A phenylalanine flanked by glycines, on a loop between two strands, marked the site on elongation factor 1-beta from Methanomicrobiaceae against which this antibody Fv was designed. All structures were computed models, and the binding outcomes were predictions drawn from them rather than measurements.

Target sequence: MGDVAVIFKVMPESPEVDLEALKATIKELLPGTQDIQVEPIGFGLSALKMIIVVPDGEGTPEDAEASLKAIEGVESAEIESVTLT

Starting Fv: VH: QVQLVESGGGVVRPGRSLRLSCAASGFTISKHFMNWVRQAPGKGLEWVAYIMPGDGRTYYRDSVKGRFTISRDDSKNTLYLQMNSLRTEDTAVYYCARLVHYSDVDSEDESNLPVWGLGTTVTVSS VL: DIVMTQSPLSLSVTPGEPASISCRSSQSLLFKYGPNYLDWYLQKPGHSPQLLIYLASNRFSGVPDRFSGSGSGTEYTLKISRVEAEDVGVYYCMQNINSLATFGQGTKLEIK

The two are predicted to dock like this:
């Protein structure tokens, strides 16, 4: 069928994580990544909220989640919503 | 219902130890920043320590670093504060708190809103 | 540590009159990506603290609109447009911009 748009919320592991470098890594690793917004959390931390389009037949939202969790400097990655496009 | 209940406070002499507990219900503590905040009699609020969600990295105010240890037991949904080498200046009401998580403040899910316990009293006197 | 300094430390206010509380930080609380990491709490007598204002100017859910926050950088203000008897307590500002949260000394509000 069609592509899947997934909203992810990515938490860095510490305030020292370079968010601009992290954004760049995510875009490189997952080319379907659109709009990365920085959302404040507290204690010097911010989450990254993004839309990642997973093309039909090129993996699953869970594959993208696993890729995000494997990035150095990421504490957690969670799927907030999934929408067929 | 989201709730935090502290226990383990008491009266002890300087140099002794106490372990505070904070039982959480209505949410999973390992998914949130969890804090200890204290208030000496007649004084203001003083942040003591917090533990991060997930891997549980910990942070302490300088005056307690090396003496206090924050931890949690995820199977019991309980936060702890181990207080060693207690001093008279550690006398306070100790609150367990989930402080504001800015991205969650508009959430309809009460499990993401800020919450404080009622506190447990620690008195360190000779 | 970031030092948070409140003034005044005590207020005595006639019901219906406005009140204003200042908070100054030793370092800027303006985060690199935009918000000011300054919160206001109220601790009513015999109670645990409660959140009033987050990120300098946003009222927390259920907080009356007579409370407002403003400021940026190193200077912040909490205003109460018309003080009511239920507003009695100690007001704290708190910074949350780095890994070591700190509170101001508190401002006690009393009714004349």
């Amino acid at each position: 069928m069609g592509d899947v748009a997934v909203i992810f919320k990515v938490m860095p592991e510490s305030p020292e994580v370079d968010l601009e470098a992290l954004k760049a890594t995510i875009k490189e690793l997952l080319p379907g990544t659109q709009d990365i917004q920085v959302e404040p959390i507290g204690f010097g931390l911010s989450a990254l909220k993004m839309i990642i389009v997973v093309p039909d037949g090129e993996g699953t939202p869970e594959d993208a989640e696993a890729s995000l969790k494997a990035i150095e400097g990421v504490e957690s990655a969670e799927i907030e919503s999934v929408t067929l496009t | 219902q989201v709730q935090l209940v502290e226990s383990g406070g008491g009266v002890v002499r300087p140099g002794r130890s106490l372990r505070l507990s904070c039982a959480a219900s209505g949410f999973t503590i390992s998914k949130h920043f969890m804090n200890w905040v204290r208030q000496a009699p007649g004084k203001g609020l003083e942040w003591v320590a917090y533990i991060m969600p997930g891997d549980g990295r910990t942070y302490y105010r300088d005056s307690v670093k090396g003496r206090f240890t924050i931890s949690r037991d995820d199977s019991k949904n309980t936060l702890y504060l181990q207080m060693n080498s207690l001093r008279t200046e550690d006398t306070a009401v100790y609150y367990c708190a989930r402080l504001v998580h800015y991205s969650d403040v508009d959430s309809e899910d009460e499990s993401n809103l800020p919450v404080w316990g009622l506190g447990t009293t620690v008195t360190v006197s000779s | 540590d970031i030092v948070m300094t409140q003034s005044p430390l005590s207020l005595s206010v006639t019901p219906g009159e406005p009140a204003s509380i200042s908070c100054r930080s030793s370092q800027s609380l303006l985060f690199k990506y935009g918000p000011n990491y300054l919160d206001w709490y109220l601790q009513k007598p015999g109670h645990s603290p409660q959140l009033l204002i987050y990120l300098a100017s946003n009222r927390f859910s259920g907080v009356p609109d007579r409370f407002s926050g403003s400021g940026s950088g190193t200077e912040y203000t909490l205003k109460i447009s018309r003080v009511e008897a239920e507003d009695v307590g100690v007001y704290y500002c708190m910074q949350n911009i780095n890994s070591l949260a700190t509170f101001g000394q508190g401002t006690k509000l009393e009714i004349k």

Residues are numbered sequentially along each chain, without an antibody numbering scheme.

## Step 1

For light-chain Asn96Met, the predicted binding verdict was neutral. Methionine still lay against target Gly42 and Phe43, but of asparagine's hydrogen bonds to the backbone of Phe43 and Gly44, only the main-chain pairing with Phe43 survived. The preserved packing may have been enough. The starting design remained the incumbent, the best so far.

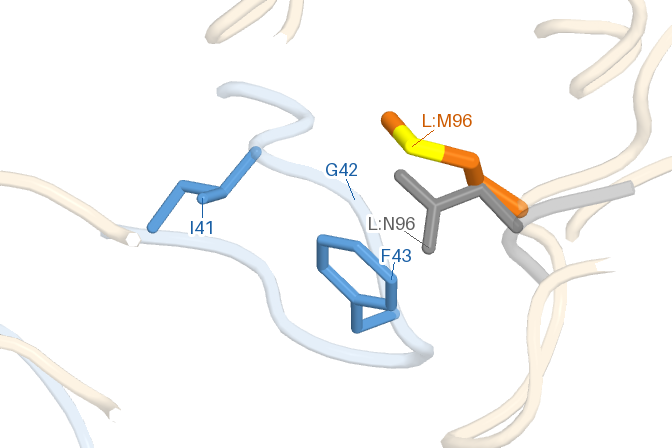
Light-chain Asn96Met beside target Gly42 and Phe43, with the old side chain gray, the new one orange and target residues blue. The close-ups each come from a single predicted structure, whose polar contacts are dashed; only those that persist from model to model count as bonds in the text.

## Step 2

The heavy-chain Asp55Arg + His101Thr variant showed improved predicted binding and became the incumbent. Asp55 had held a negative charge near target Glu75, whereas arginine formed a salt bridge with it and a hydrogen bond to the target Val74 backbone. Thr101 touched target Ile41, as histidine had. Relief of charge repulsion was a plausible reason, though neither substitution was tested alone.

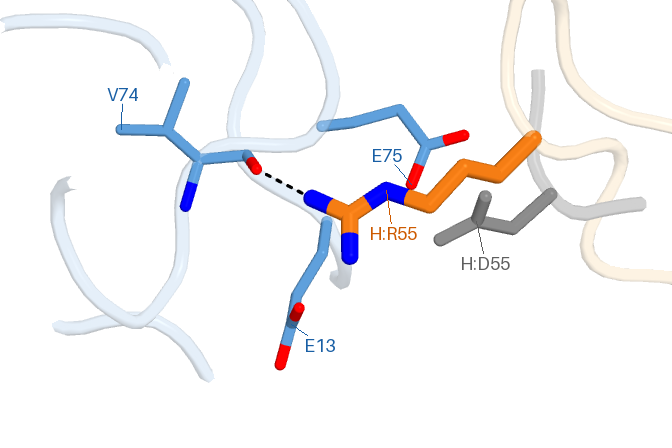
Heavy-chain Asp55Arg with target Glu13, Val74 and Glu75.

## Step 3

Heavy-chain Ser111Asn + light-chain Asn98Gln, placed in the incumbent, left predicted binding where it was. Position 111 had no lasting target contact with either residue, and position 98 only grazed target Phe43 and Gly44. These mild polar exchanges probably had little to act on.

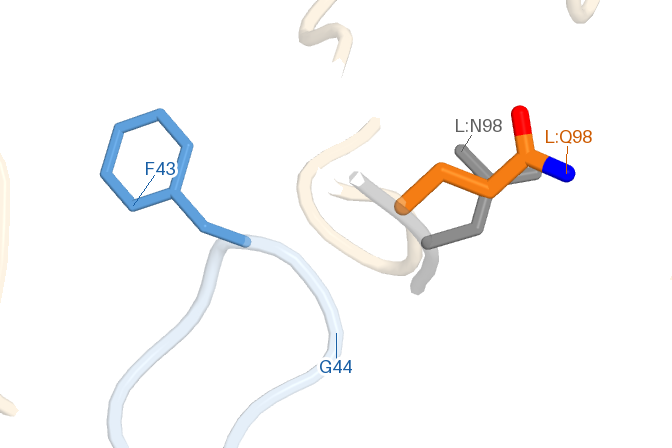
Light-chain Asn98Gln with target Phe43 and Gly44.

## Step 4

The heavy-chain Met52Asn + Ser103Phe variant was predicted to engage the target about as strongly as the incumbent. Asparagine largely gave up methionine's packing against target Glu13, Leu45 and Glu75. Phenylalanine traded serine's hydrogen bond to target Lys9 for packing against Lys9 and Ile41. Loss and gain may have cancelled.

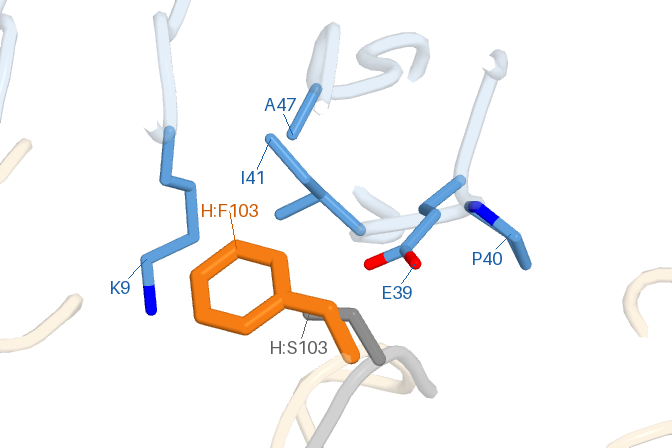
Heavy-chain Ser103Phe with target Lys9, Pro40 and Ile41.

## Step 5

For light-chain Pro35Tyr, the computed verdict was neutral. Tyrosine rested on target Pro40 as proline had, so the larger ring found no new partner, while nearby light-chain Phe31 and Tyr33 lost some packing.

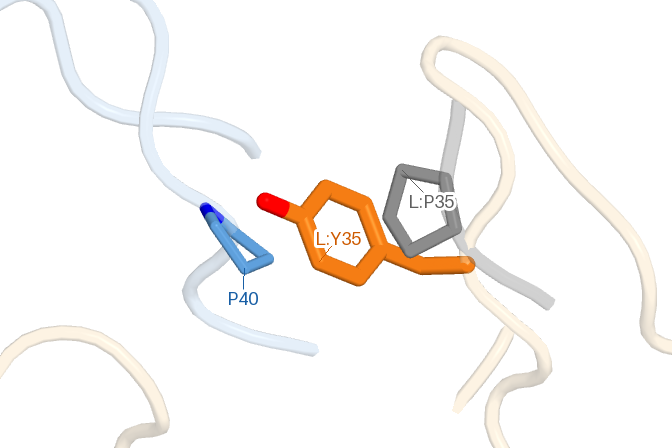
Light-chain Pro35Tyr with target Pro40.

## Step 6

The light-chain Ala101Ile variant showed essentially unchanged binding in the prediction. Both side chains met target Phe43, but light-chain Asn96 stopped packing there, so the added bulk may only have redistributed contact.

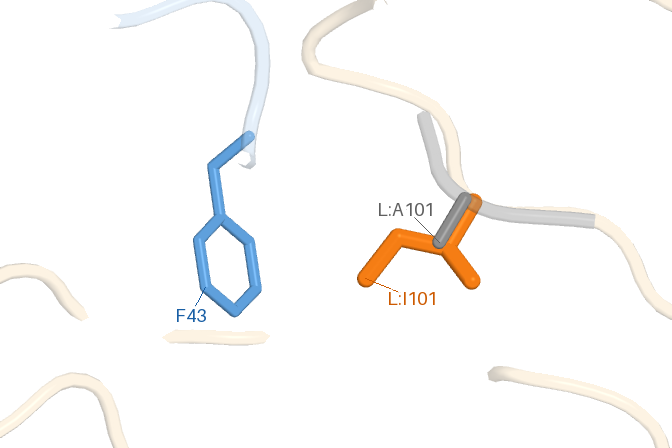
Light-chain Ala101Ile with target Phe43.

## Step 7

Adding heavy-chain Val100Leu + light-chain Pro35Val to the incumbent left modelled binding about level. Position 100 still only brushed target Ile41. Val35 lost proline's contact with target Pro40, and light-chain Tyr33 let go of target Leu19 and Glu20, suggesting a tolerant part of the interface.

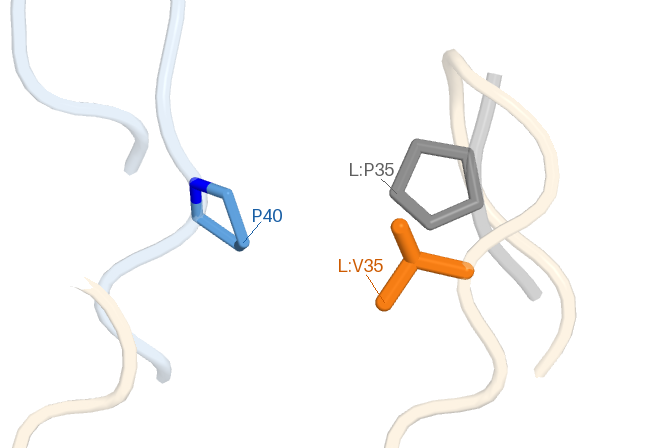
Light-chain Pro35Val with target Pro40.

## Step 8

With light-chain Tyr33Ile + Pro35Trp, the Fv was expected to bind about as strongly as the incumbent. Isoleucine lost tyrosine's packing against target Leu19, Glu20 and Val38, and its hydrogen bond to Glu20. The broad tryptophan ring covered target Val38, Glu39 and Pro40, perhaps compensating.

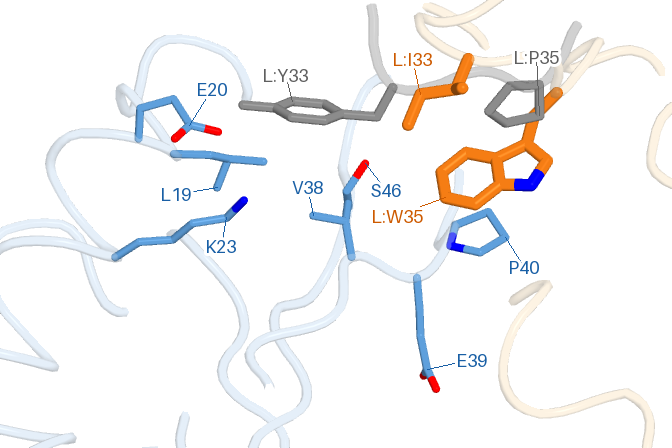
Light-chain Tyr33Ile + Pro35Trp with target Leu19, Glu20, Val38, Glu39 and Pro40.

## Step 9

Heavy-chain Phe33Met drew a neutral verdict on predicted binding. Phenylalanine had spanned a hydrophobic patch of target Met11, Ile41, Phe43 and Leu45. Methionine reached only Phe43 and Leu45, but this partial nonpolar cover apparently sufficed.

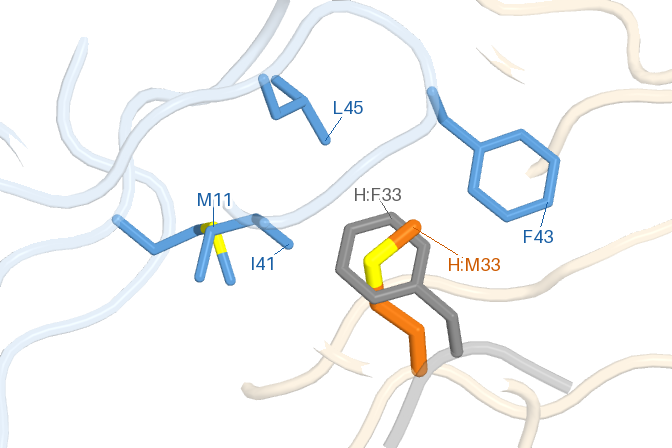
Heavy-chain Phe33Met with target Met11, Ile41, Phe43 and Leu45.

## Step 10

The heavy-chain Arg55Lys + light-chain Asn98Gln variant showed little change in computed binding. Lysine kept the hydrogen bond to the target Val74 backbone and still touched Glu75, without the salt bridge, while Gln98 remained marginal. Avoiding an acid at position 55 may have mattered more than that particular bridge.

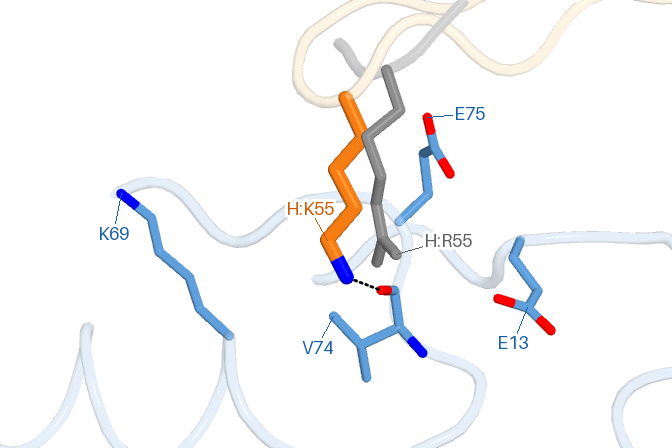
Heavy-chain Arg55Lys with target Glu13, Val74 and Glu75.

## Step 11

Light-chain Tyr37Phe + Asn98Gln, introduced into the incumbent, did not appreciably shift predicted binding. Phe37 kept contact with target Pro40 but not Gly42, and Gln98 again skimmed the target loop. Tyr37 had no hydrogen bond to the target in the incumbent, which may explain why its hydroxyl was dispensable.

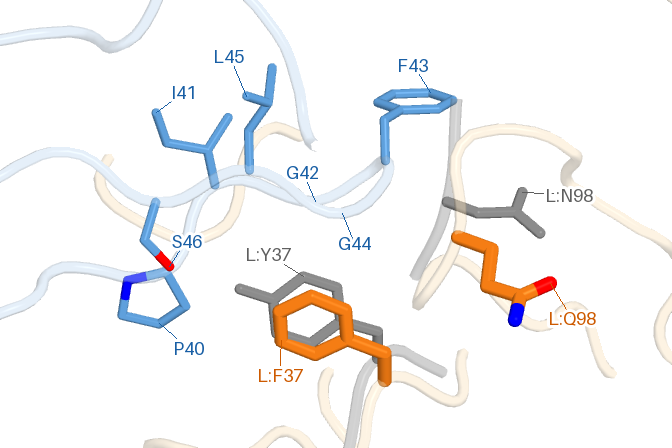
Light-chain Tyr37Phe + Asn98Gln with target Pro40 through Ser46.

## Step 12

The heavy-chain Val100Ile + light-chain Asn98Asp variant was modelled to hold the target about as strongly as the incumbent. Before and after, position 100 scarcely reached target Ile41, and position 98 scarcely reached target Phe43 and Gly44. The step 2 design therefore stayed in place.

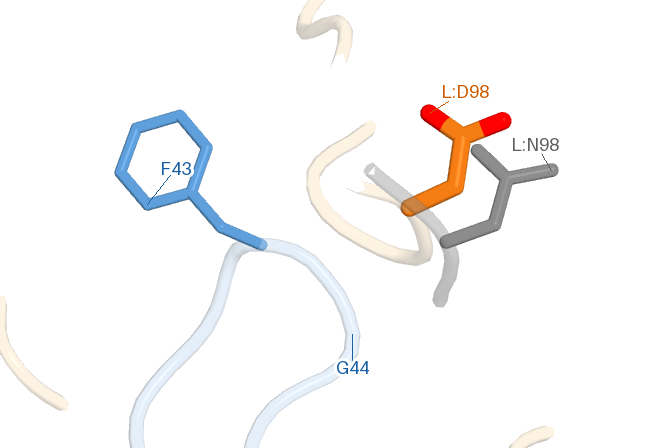
Light-chain Asn98Asp with target Phe43 and Gly44.

## Step 13

For light-chain Phe31Asp, the predicted binding verdict was favorable, and the substitution was carried forward. Phenylalanine had leaned on target Ser46, whereas aspartate made no persistent contact. A charged residue might suit a solvent-facing position better, but the contacts did not explain the gain.

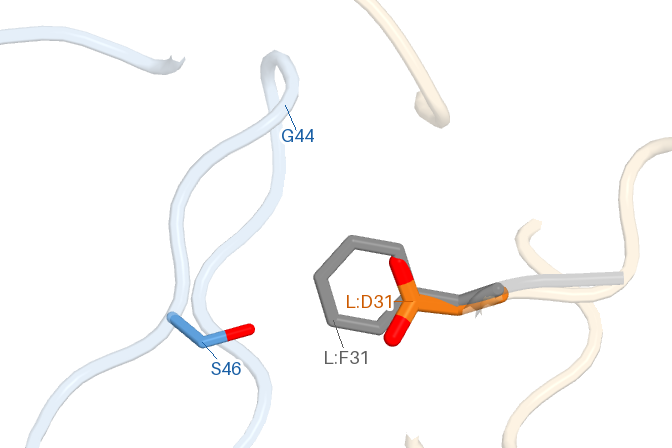
Light-chain Phe31Asp with target Gly44 and Ser46.

## Step 14

The light-chain Pro35Tyr + Ala101Leu variant showed improved computed binding and became the incumbent. Tyr35 still met target Pro40, and Leu101 target Phe43. That phenylalanine also gained packing from heavy-chain Thr101 and a hydrogen bond to its backbone from heavy-chain Tyr50, suggesting a snugger fit. Pro35Tyr alone had been neutral, but in an earlier incumbent, so leucine could not take sole credit.

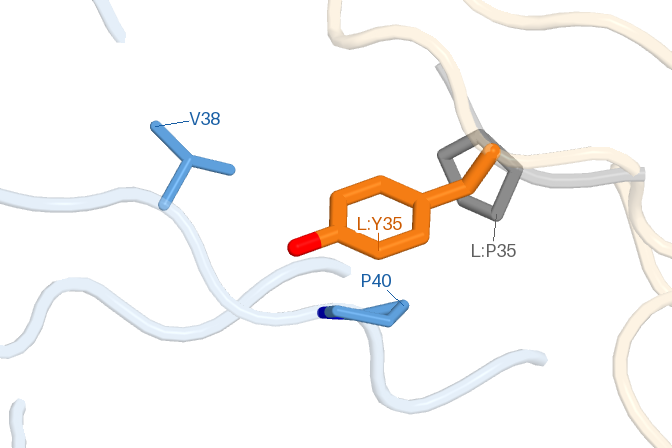
Light-chain Pro35Tyr with target Val38 and Pro40.

## Step 15

Heavy-chain Arg57His + Tyr102Leu, placed in the incumbent, shifted predicted binding sharply for the worse and was dropped. His57 exchanged arginine's contact with target Ser14 for contacts with Glu13 and Glu75. Tyr102 had lain along target Pro40, Ile41 and Gly42, pairing with the Ile41 backbone, while leucine touched only Pro40. Heavy-chain Ser103 also lost its backbone bond to Pro40. Disrupted pairing with this strand was a likely cause, although the substitutions were not separated.

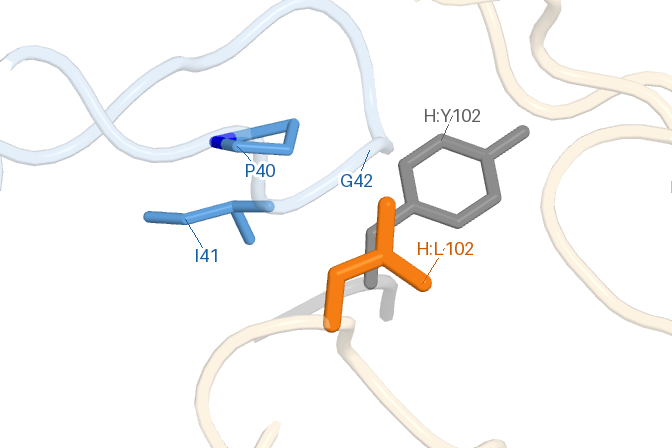
Heavy-chain Tyr102Leu with target Pro40, Ile41 and Gly42.

## Step 16

The heavy-chain Tyr102Phe + light-chain Asp31Glu variant was predicted to engage the target far less strongly than the incumbent, which was retained. Phenylalanine preserved tyrosine's contacts, and Glu31 had no stable partner. Elsewhere, target Phe43 lost packing from heavy-chain Thr101 and a hydrogen bond from light-chain Asn96. The missing hydroxyl or the longer acid could have been responsible, but contacts at the substituted positions did not account for so large a fall.

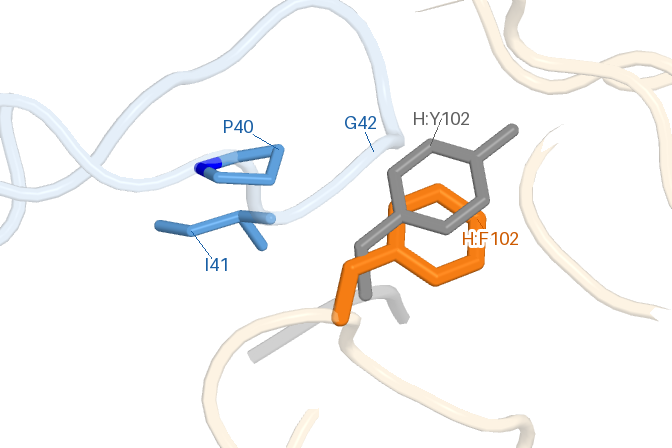
Heavy-chain Tyr102Phe with target Pro40, Ile41 and Gly42.

## The resulting design

The best design came from step 14 and carried heavy-chain Asp55Arg + His101Thr and light-chain Phe31Asp + Pro35Tyr + Ala101Leu. Its predicted binding was far better than that of the start, with moderate confidence in the modelled interface.

Final Fv: VH: QVQLVESGGGVVRPGRSLRLSCAASGFTISKHFMNWVRQAPGKGLEWVAYIMPGRGRTYYRDSVKGRFTISRDDSKNTLYLQMNSLRTEDTAVYYCARLVTYSDVDSEDESNLPVWGLGTTVTVSS VL: DIVMTQSPLSLSVTPGEPASISCRSSQSLLDKYGYNYLDWYLQKPGHSPQLLIYLASNRFSGVPDRFSGSGSGTEYTLKISRVEAEDVGVYYCMQNINSLLTFGQGTKLEIK

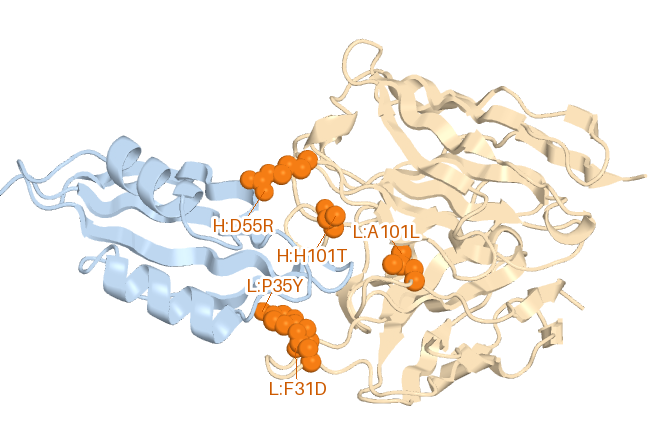
The whole final complex, with the target pale blue, the binder pale orange and side chains that differ from the start as orange spheres.

The predictions favored enclosing target Phe43 in mostly aromatic and nonpolar side chains: heavy-chain Phe33, Tyr50 and Thr101, and light-chain Leu101. Heavy-chain Tyr50 and light-chain Asn96 supplied hydrogen bonds to its backbone. Along target Pro40 to Gly42, the favored arrangement combined backbone pairing from heavy-chain Tyr102 and Ser103 with rings at light-chain 35 and 37. Light-chain Tyr33 reached the target helix but could be replaced when Trp35 came with it. Near target Glu13 and Glu75, the models favored arginine or lysine at heavy-chain 55, and at light-chain 31 they preferred aspartate to phenylalanine.

The predictions argued against an acid at heavy-chain 55 and against replacing heavy-chain Tyr102, though both lessons rested on paired substitutions, which also left heavy-chain His57 and light-chain Glu31 suspect. Changes at the fringe, at heavy-chain 100 and 111 or light-chain 98, offered no predicted benefit.